Researcher: The target is an HNH endonuclease with this sequence: MRIRSKKYLQTLRGAPCLVCGYGAEAHHIMFAEPNAMGMKVGDNWCVPLCHSCHMKLHHFGDERTWWDLEGIDPKEWAKKNWEKFNG

The starting design is a 90-residue minibinder: MSEEELRRAEREVEEAARELGDAALEAFLRREDPEEVRERVYEEFRNLIRRKLAEFAGDPEKRERLREALFREAAALFDVVRRLERRLAQ

Modelled complex:
Amino acid sequence: MRIRSKKYLQTLRGAPCLVCGYGAEAHHIMFAEPNAMGMKVGDNWCVPLCHSCHMKLHHFGDERTWWDLEGIDPKEWAKKNWEKFNG
Amino acid sequence: MSEEELRRAEREVEEAARELGDAALEAFLRREDPEEVRERVYEEFRNLIRRKLAEFAGDPEKRERLREALFREAAALFDVVRRLERRLAQ
């Protein structure tokens, strides 16, 4: 069962973007869980990413490589942040 | 880290990207599974990214300049791989 939490997502909105520090949106890490028919990535696998950086990621076209280029491990950040919220 | 070390790293990145593009072409011509070719090439370049950025961990200014070069080369390589896939793998 994949986690859905509007409350958690709200905590990420306006938080500092992991890349640039400006006000962010909640971004689901699309490679954090296996692709399953009709199943979306859980809300626990979100990171704060501003609109501009999200558009750069989207234009680049490969999310895994993009995060490596930014020097950020988004799954580790998401895991730690969810544990703080849920714990 | 010296300017010369950064130039060498940039040249190594450029050459590695070229070699990966050539390897992708050969794999597509051999009719290897296109998804497997793409994933292998991308993973090898990601390994290069991680190694190169780690080499400059103690010099943030040069690490940032190298990151910019890696962005350029990744975008170019991945575009080449996608174009080859469309042309050769149907």

Where do they meet?

Modeller: The binder's second and third helices lie against a mostly helical patch of the target. There the target presents hydrophobic Phe60, Trp66 and Leu69, polar Thr65, acidic Asp68 and Glu70, basic Lys56 and Arg64, and a loop carrying Gly61 and Asp62. All structures and binding effects here are computed, not measured.

Researcher: Binder Arg46, on helix 2, forms a salt bridge with target Asp62 and rests against Thr65 and the like-charged Arg64. Is binding up, down or flat after Arg46Asp?

Modeller: Down, by prediction, so the starting design remains the parent sequence, the best so far and the basis for the next variant. No reliable pose emerges. Aspartate probably sacrifices the salt bridge and brings a negative charge near target Asp62 and Asp68, outweighing any attraction to Arg64.

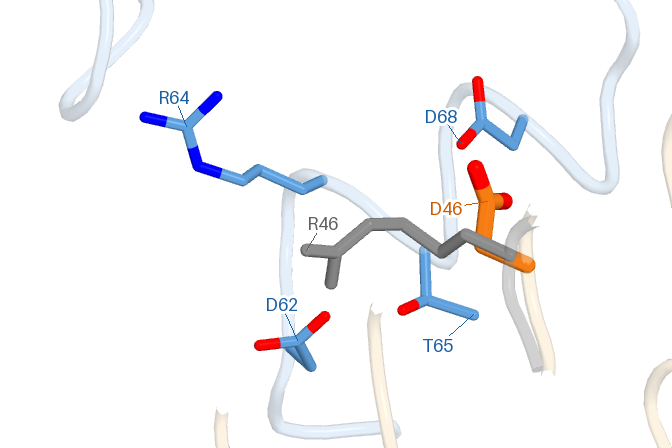
Arg46Asp laid onto the earlier design's pose, with the old side chain gray, the new one orange, and target Asp62, Arg64, Thr65 and Asp68 blue. Here and below, any dashes link polar atoms that lie close in one sampled model; the text counts only contacts that most of the models share.

Researcher: Binder Arg50, on helix 2, pairs with target Asp68, while Leu70, on helix 3, just grazes target Leu69. Is binding diminished in the Arg50Phe + Leu70Ser variant?

Modeller: Yes, predicted binding is diminished, and neither mutation is kept. The new contacts are uncertain. Losing the salt bridge is a plausible cause, but serine could also destabilize helix 3, and the effects cannot be separated.

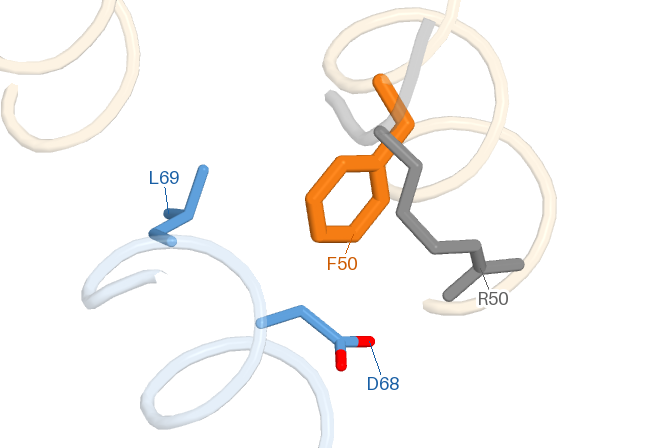
Arg50Phe beside target Asp68 and Leu69.

Researcher: Binder Ala74, on helix 3, sits against target Phe60. Does Ala74Glu weaken binding?

Modeller: Yes, it is predicted to, so alanine stays. The variant cannot be placed with confidence. A larger, charged side chain probably fits poorly against the aromatic ring, where it would have to shed water without gaining a partner charge.

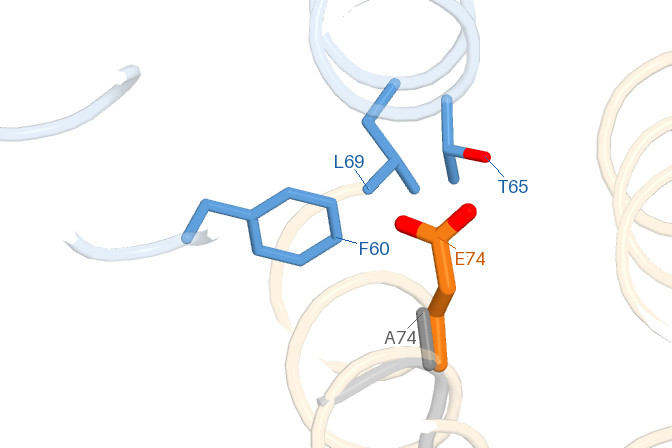
Ala74Glu laid onto the earlier design's pose, with target Phe60, Thr65 and Leu69.

Researcher: Binder Ile49, on helix 2, touches target Asp68 and Leu69. Is the Ile49Met variant predicted to be the better binder?

Modeller: No, it is predicted to be worse, and isoleucine is retained. There is no dependable bound structure to inspect. Both residues are hydrophobic, so shape may matter, with branched isoleucine fitting better than long, flexible methionine.

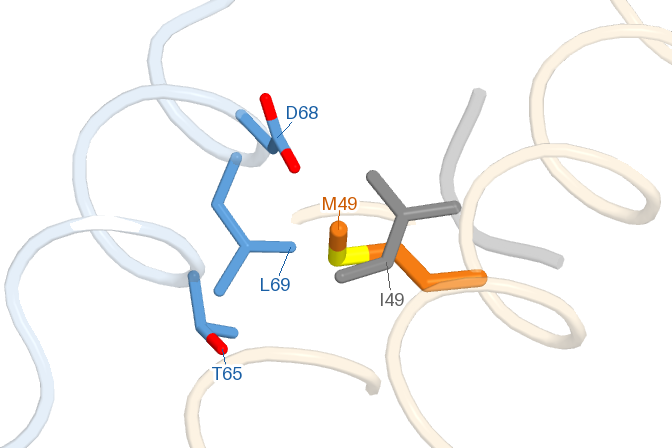
Ile49Met with target Thr65, Asp68 and Leu69.

Researcher: Binder Tyr42, on helix 2, leans on target Asp62. Binder Phe71, on helix 3, nestles among target Phe60, Trp66, Leu69 and Glu70. Might Tyr42Asn + Phe71Asn be expected to bind more poorly?

Modeller: Yes, poorer binding is expected, and the pair is dropped. The binding arrangement is unresolved. Exchanging two rings for small polar groups likely removes useful packing, though neither mutation can be blamed alone.

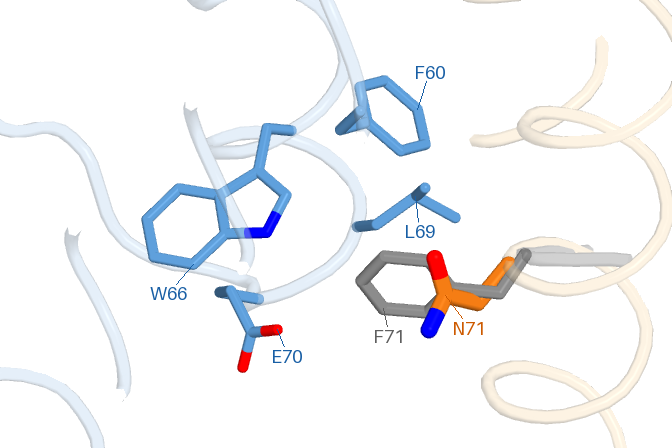
Phe71Asn among target Phe60, Trp66, Leu69 and Glu70.

Researcher: Binder Phe78, on helix 3, contacts target Phe60, Asp62 and Thr65. Explain what Phe78Val does to binding.

Modeller: It enhances predicted binding and enters the parent sequence. Valine meets target Phe60 and Gly61. Elsewhere, binder Arg46 gains packing against target Asp68, and binder Ala75 against Phe60, while binder Ile49 and Arg67 lose packing against target Asp68 and Leu69, respectively. The smaller hydrophobic side chain may let the helices settle more comfortably around Phe60.

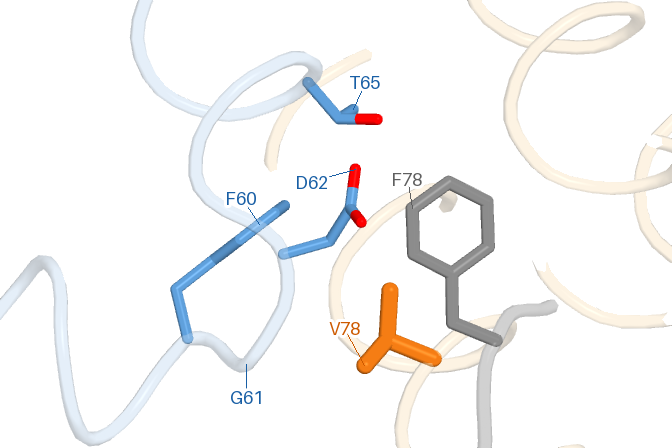
Phe78Val with target Phe60, Gly61, Asp62 and Thr65.

Researcher: Binder Ala75, on helix 3, now touches target Phe60. Up, down or flat after Ala75Val?

Modeller: Computed binding goes down, so Ala75 stays. Valine still touches Phe60, and the contacts do not explain the loss. Its extra bulk or lower helix propensity might contribute.

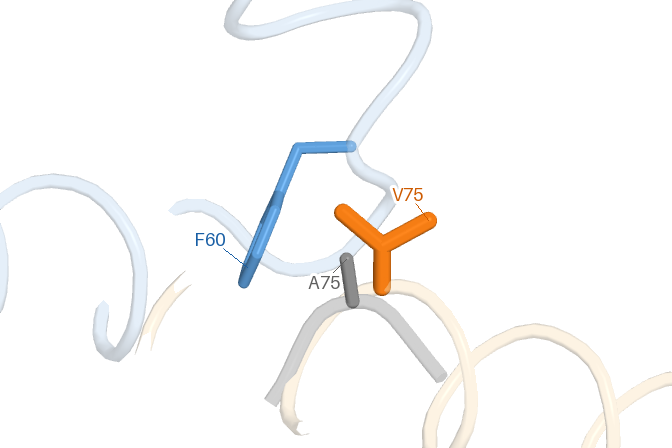
Ala75Val next to target Phe60.

Researcher: Back at binder Tyr42, which lies against target Asp62, is binding diminished by Tyr42Lys?

Modeller: Yes, greatly diminished in the prediction, and lysine is not adopted. No trustworthy pose appears, despite the opposite charge nearby. This position may depend more on a broad packing surface than on charge pairing.

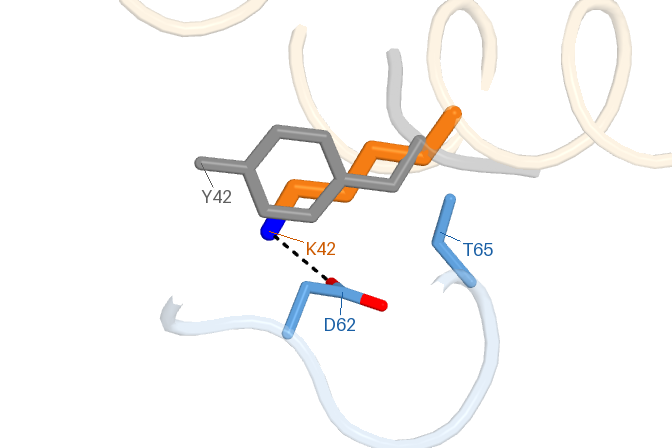
Tyr42Lys near target Asp62 and Thr65.

Researcher: Does Tyr42Glu, replacing that same ring beside target Asp62, weaken binding?

Modeller: Yes, modelled binding is far weaker, leaving the parent sequence unchanged. Again the contacts cannot be assigned. Repulsion from Asp62 is plausible, but since lysine also fares badly, charge of either sign seems unwelcome here.

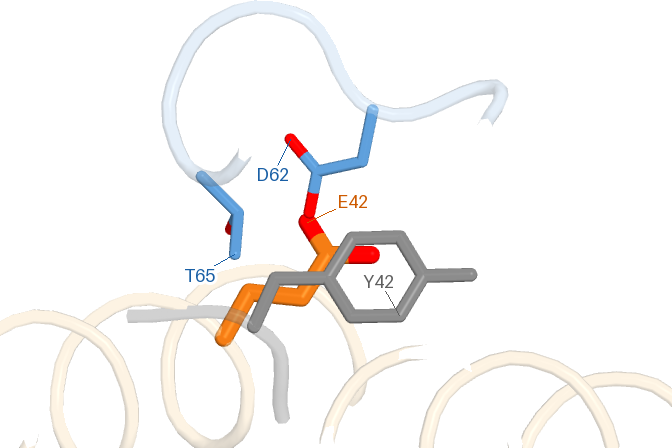
Tyr42Glu near target Asp62 and Thr65.

Researcher: Tyr42Leu also replaces the ring resting on target Asp62. Is this variant predicted to be the better binder?

Modeller: Yes, predicted better, and it becomes the parent sequence, with Val78 retained. Leucine keeps the Asp62 contact. Binder Arg38 gains a salt bridge to Asp62, and binder Ile49 and Arg67 recover their packing against target Asp68 and Leu69. A fairly large uncharged side chain appears to suit position 42, and leucine may fit more easily than tyrosine.

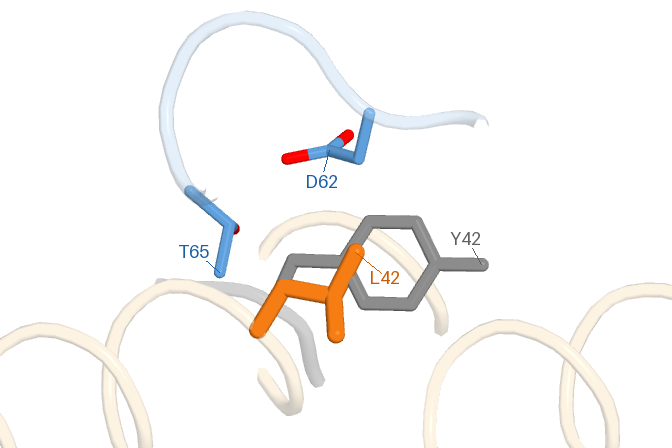
Tyr42Leu near target Asp62 and Thr65.

Researcher: Binder Phe28, on helix 1, has no lasting contact with the target. Might Phe28Met bind more poorly?

Modeller: No, binding is expected to be similar, and the mutation is not carried forward. Methionine also stays off the interface. Binder Arg82 gains a hydrogen bond to the backbone of target Gly61, while binder Arg38 loses its salt bridge and Arg67 its packing against target Leu69. These shifts may cancel or simply matter little.

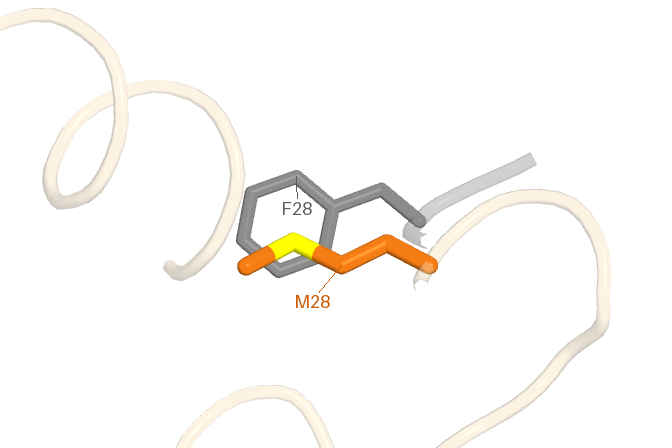
Phe28Met, with no target residue close enough to draw.

Researcher: On binder helix 3, Glu68 makes no consistent target contact, while Phe71 touches target Phe60, Trp66 and Leu69. Explain what Glu68Gln + Phe71Tyr does to binding.

Modeller: The pair enhances computed binding, and both join the parent sequence. Tyr71 preserves the ring's packing and adds a hydrogen bond to target Trp66, while Gln68 remains unengaged. Binder Arg67 trades its hydrogen bond to the backbone of target Leu69 for a salt bridge with Glu70, and binder Arg38 loses its bridge to Asp62. The tyrosine hydroxyl is an appealing explanation, but removing a negative charge could also help against this acidic site, and neither mutation is tested alone.

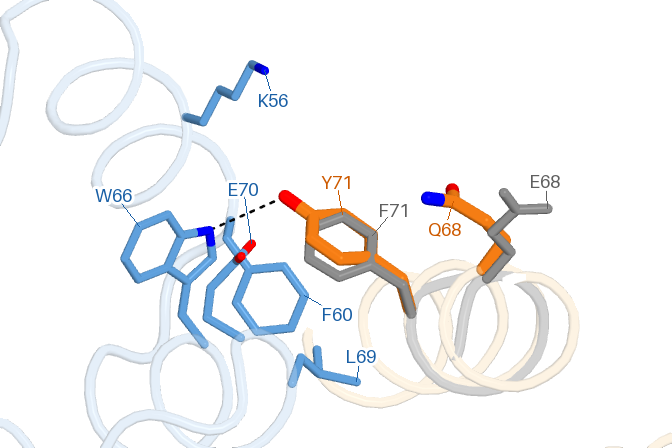
Glu68Gln + Phe71Tyr with target Lys56, Phe60, Trp66, Leu69 and Glu70.

Researcher: Binder Ala54, on helix 2, has no regular partner on the target. Up, down or flat after Ala54Arg?

Modeller: Flat, by prediction, so alanine stays. Arginine finds no stable partner either. The salt bridge from binder Arg38 to target Asp62 returns without evident benefit, suggesting that it contributes little.

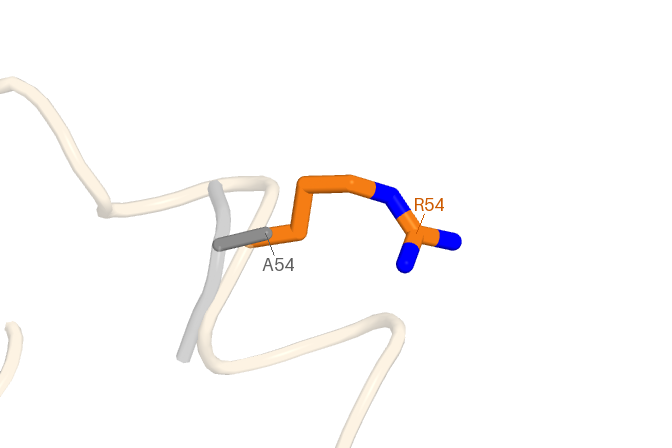
Ala54Arg, with no target residue near enough to show.

Researcher: Binder Ala89, at the end of helix 3, lies outside the interface. Is binding diminished in the Ala89Ser variant?

Modeller: No, predicted binding is about the same, and the parent sequence stands. Serine also lies outside the interface. Binder Arg38 picks up a salt bridge to target Asp62 and a hydrogen bond to the Gly61 backbone, again with no apparent gain.

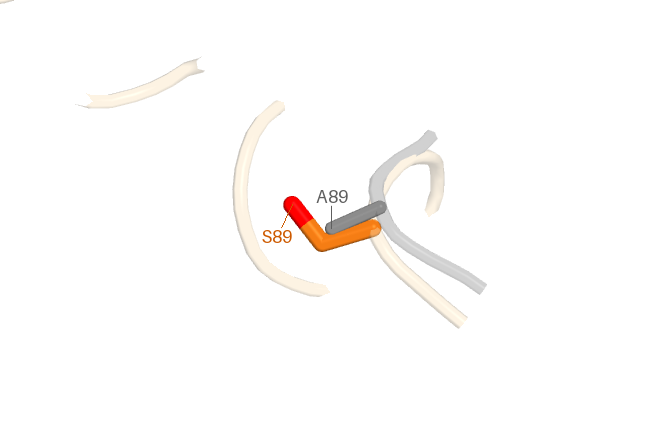
Ala89Ser, with no target residue within drawing range.

Researcher: Binder Leu70 only brushes target Leu69, while binder Val78 now rests against target Phe60, Gly61 and Asp62. Does Leu70Ile + Val78Thr weaken binding?

Modeller: Yes, the predicted loss is large, and both are discarded. No convincing complex emerges. Threonine resembles valine in shape but would put a hydroxyl near Phe60, while isoleucine could disturb the binder's own helix packing. Either or both may be responsible.

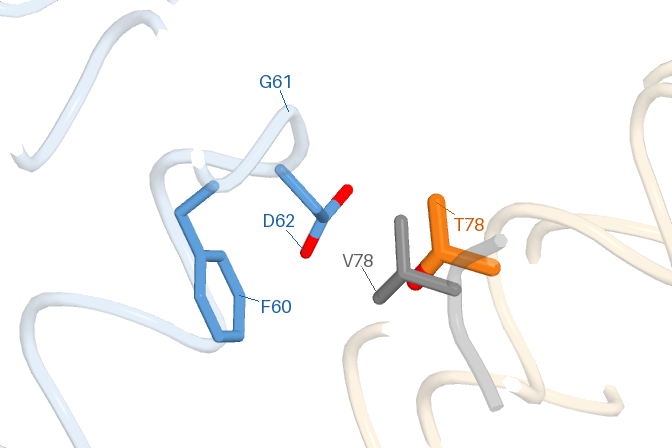
Val78Thr beside target Phe60, Gly61 and Asp62.

Researcher: Binder Pro34, early in helix 2, has no persistent target contact. Is Pro34Asn predicted to be the better binder?

Modeller: No, predicted comparable, so proline remains. Asparagine does not engage the target either, which probably accounts for the tolerance.

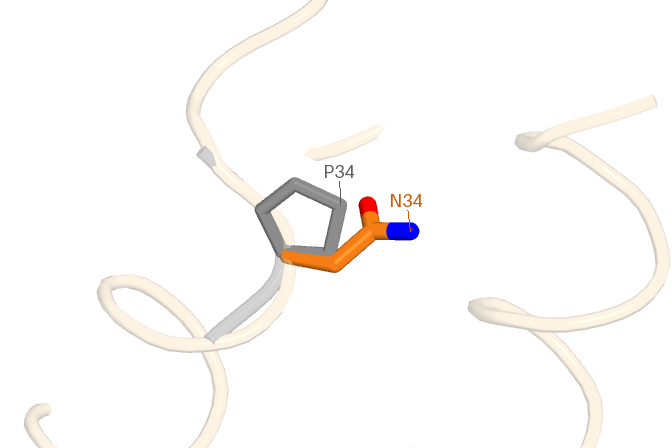
Pro34Asn, with no target residue close enough to appear.

Researcher: Binder Leu42 touches target Asp62, while binder Glu64, on helix 3, lacks a steady partner there. Might Leu42Tyr + Glu64Arg be expected to bind more poorly?

Modeller: Yes, much poorer binding is expected, and neither is kept. Tyr42 still touches Asp62, and the binder's new Arg64 makes no lasting target contact. Binder Arg50 and Val78 lose packing against target Asp68 and Asp62, respectively, although binder Arg67 regains its hydrogen bond to the Leu69 backbone. The direction fits the earlier preference for leucine over tyrosine, but the size of the loss cannot be assigned to that reversal alone.

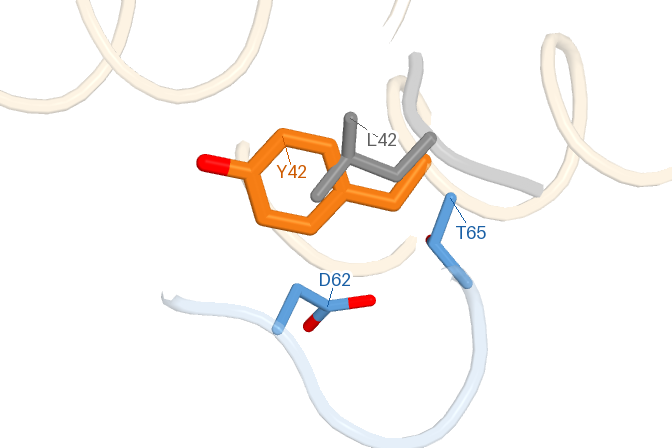
Leu42Tyr near target Asp62 and Thr65.

Researcher: Which design is best overall?

Modeller: The one carrying Tyr42Leu + Glu68Gln + Phe71Tyr + Phe78Val. It is predicted to bind far better than the starting design, with a confidently modelled interface. Its sequence is: MSEEELRRAEREVEEAARELGDAALEAFLRREDPEEVRERVLEEFRNLIRRKLAEFAGDPEKRERLRQALYREAAALVDVVRRLERRLAQ

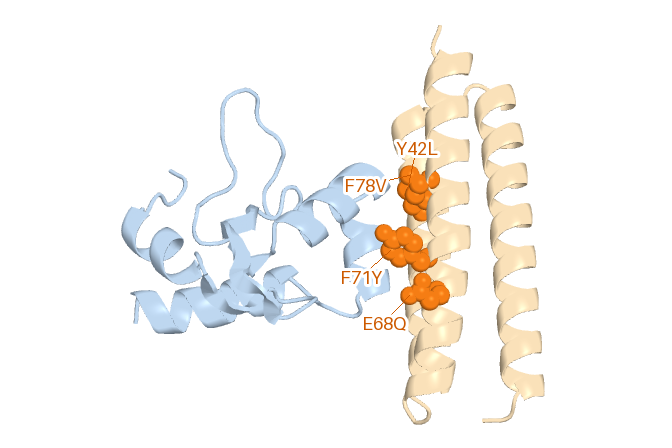
The whole final complex, with the target pale blue, the binder pale orange, and side chains that differ from the start as orange spheres.

Researcher: What does this target want from a binder?

Modeller: The predictions favor closely fitted hydrophobic packing around target Phe60, Trp66 and Leu69. On binder helix 3, that means alanines at 74 and 75, valine rather than phenylalanine at 78, and an aromatic ring at 71. Tyrosine there, favored together with Gln68, also hydrogen-bonds to target Trp66. On helix 2, they favor leucine at 42 and isoleucine at 49.

Around that core, binder arginines meet the target's acids: Arg46 pairs with Asp62 and Asp68, Arg50 with Asp68, and Arg67 with Glu70, while Arg82 reaches the Gly61 backbone. Of these, only Arg46 is tested on its own.

The predictions disfavor either charge at binder position 42, an acid at 46 or 74, methionine at 49 and valine at 75. Paired mutations suggest, less firmly, keeping Arg50 and avoiding small polar residues at 71 and 78. The substitutions at 28, 34, 54 and 89, off the interface, leave predicted binding about the same.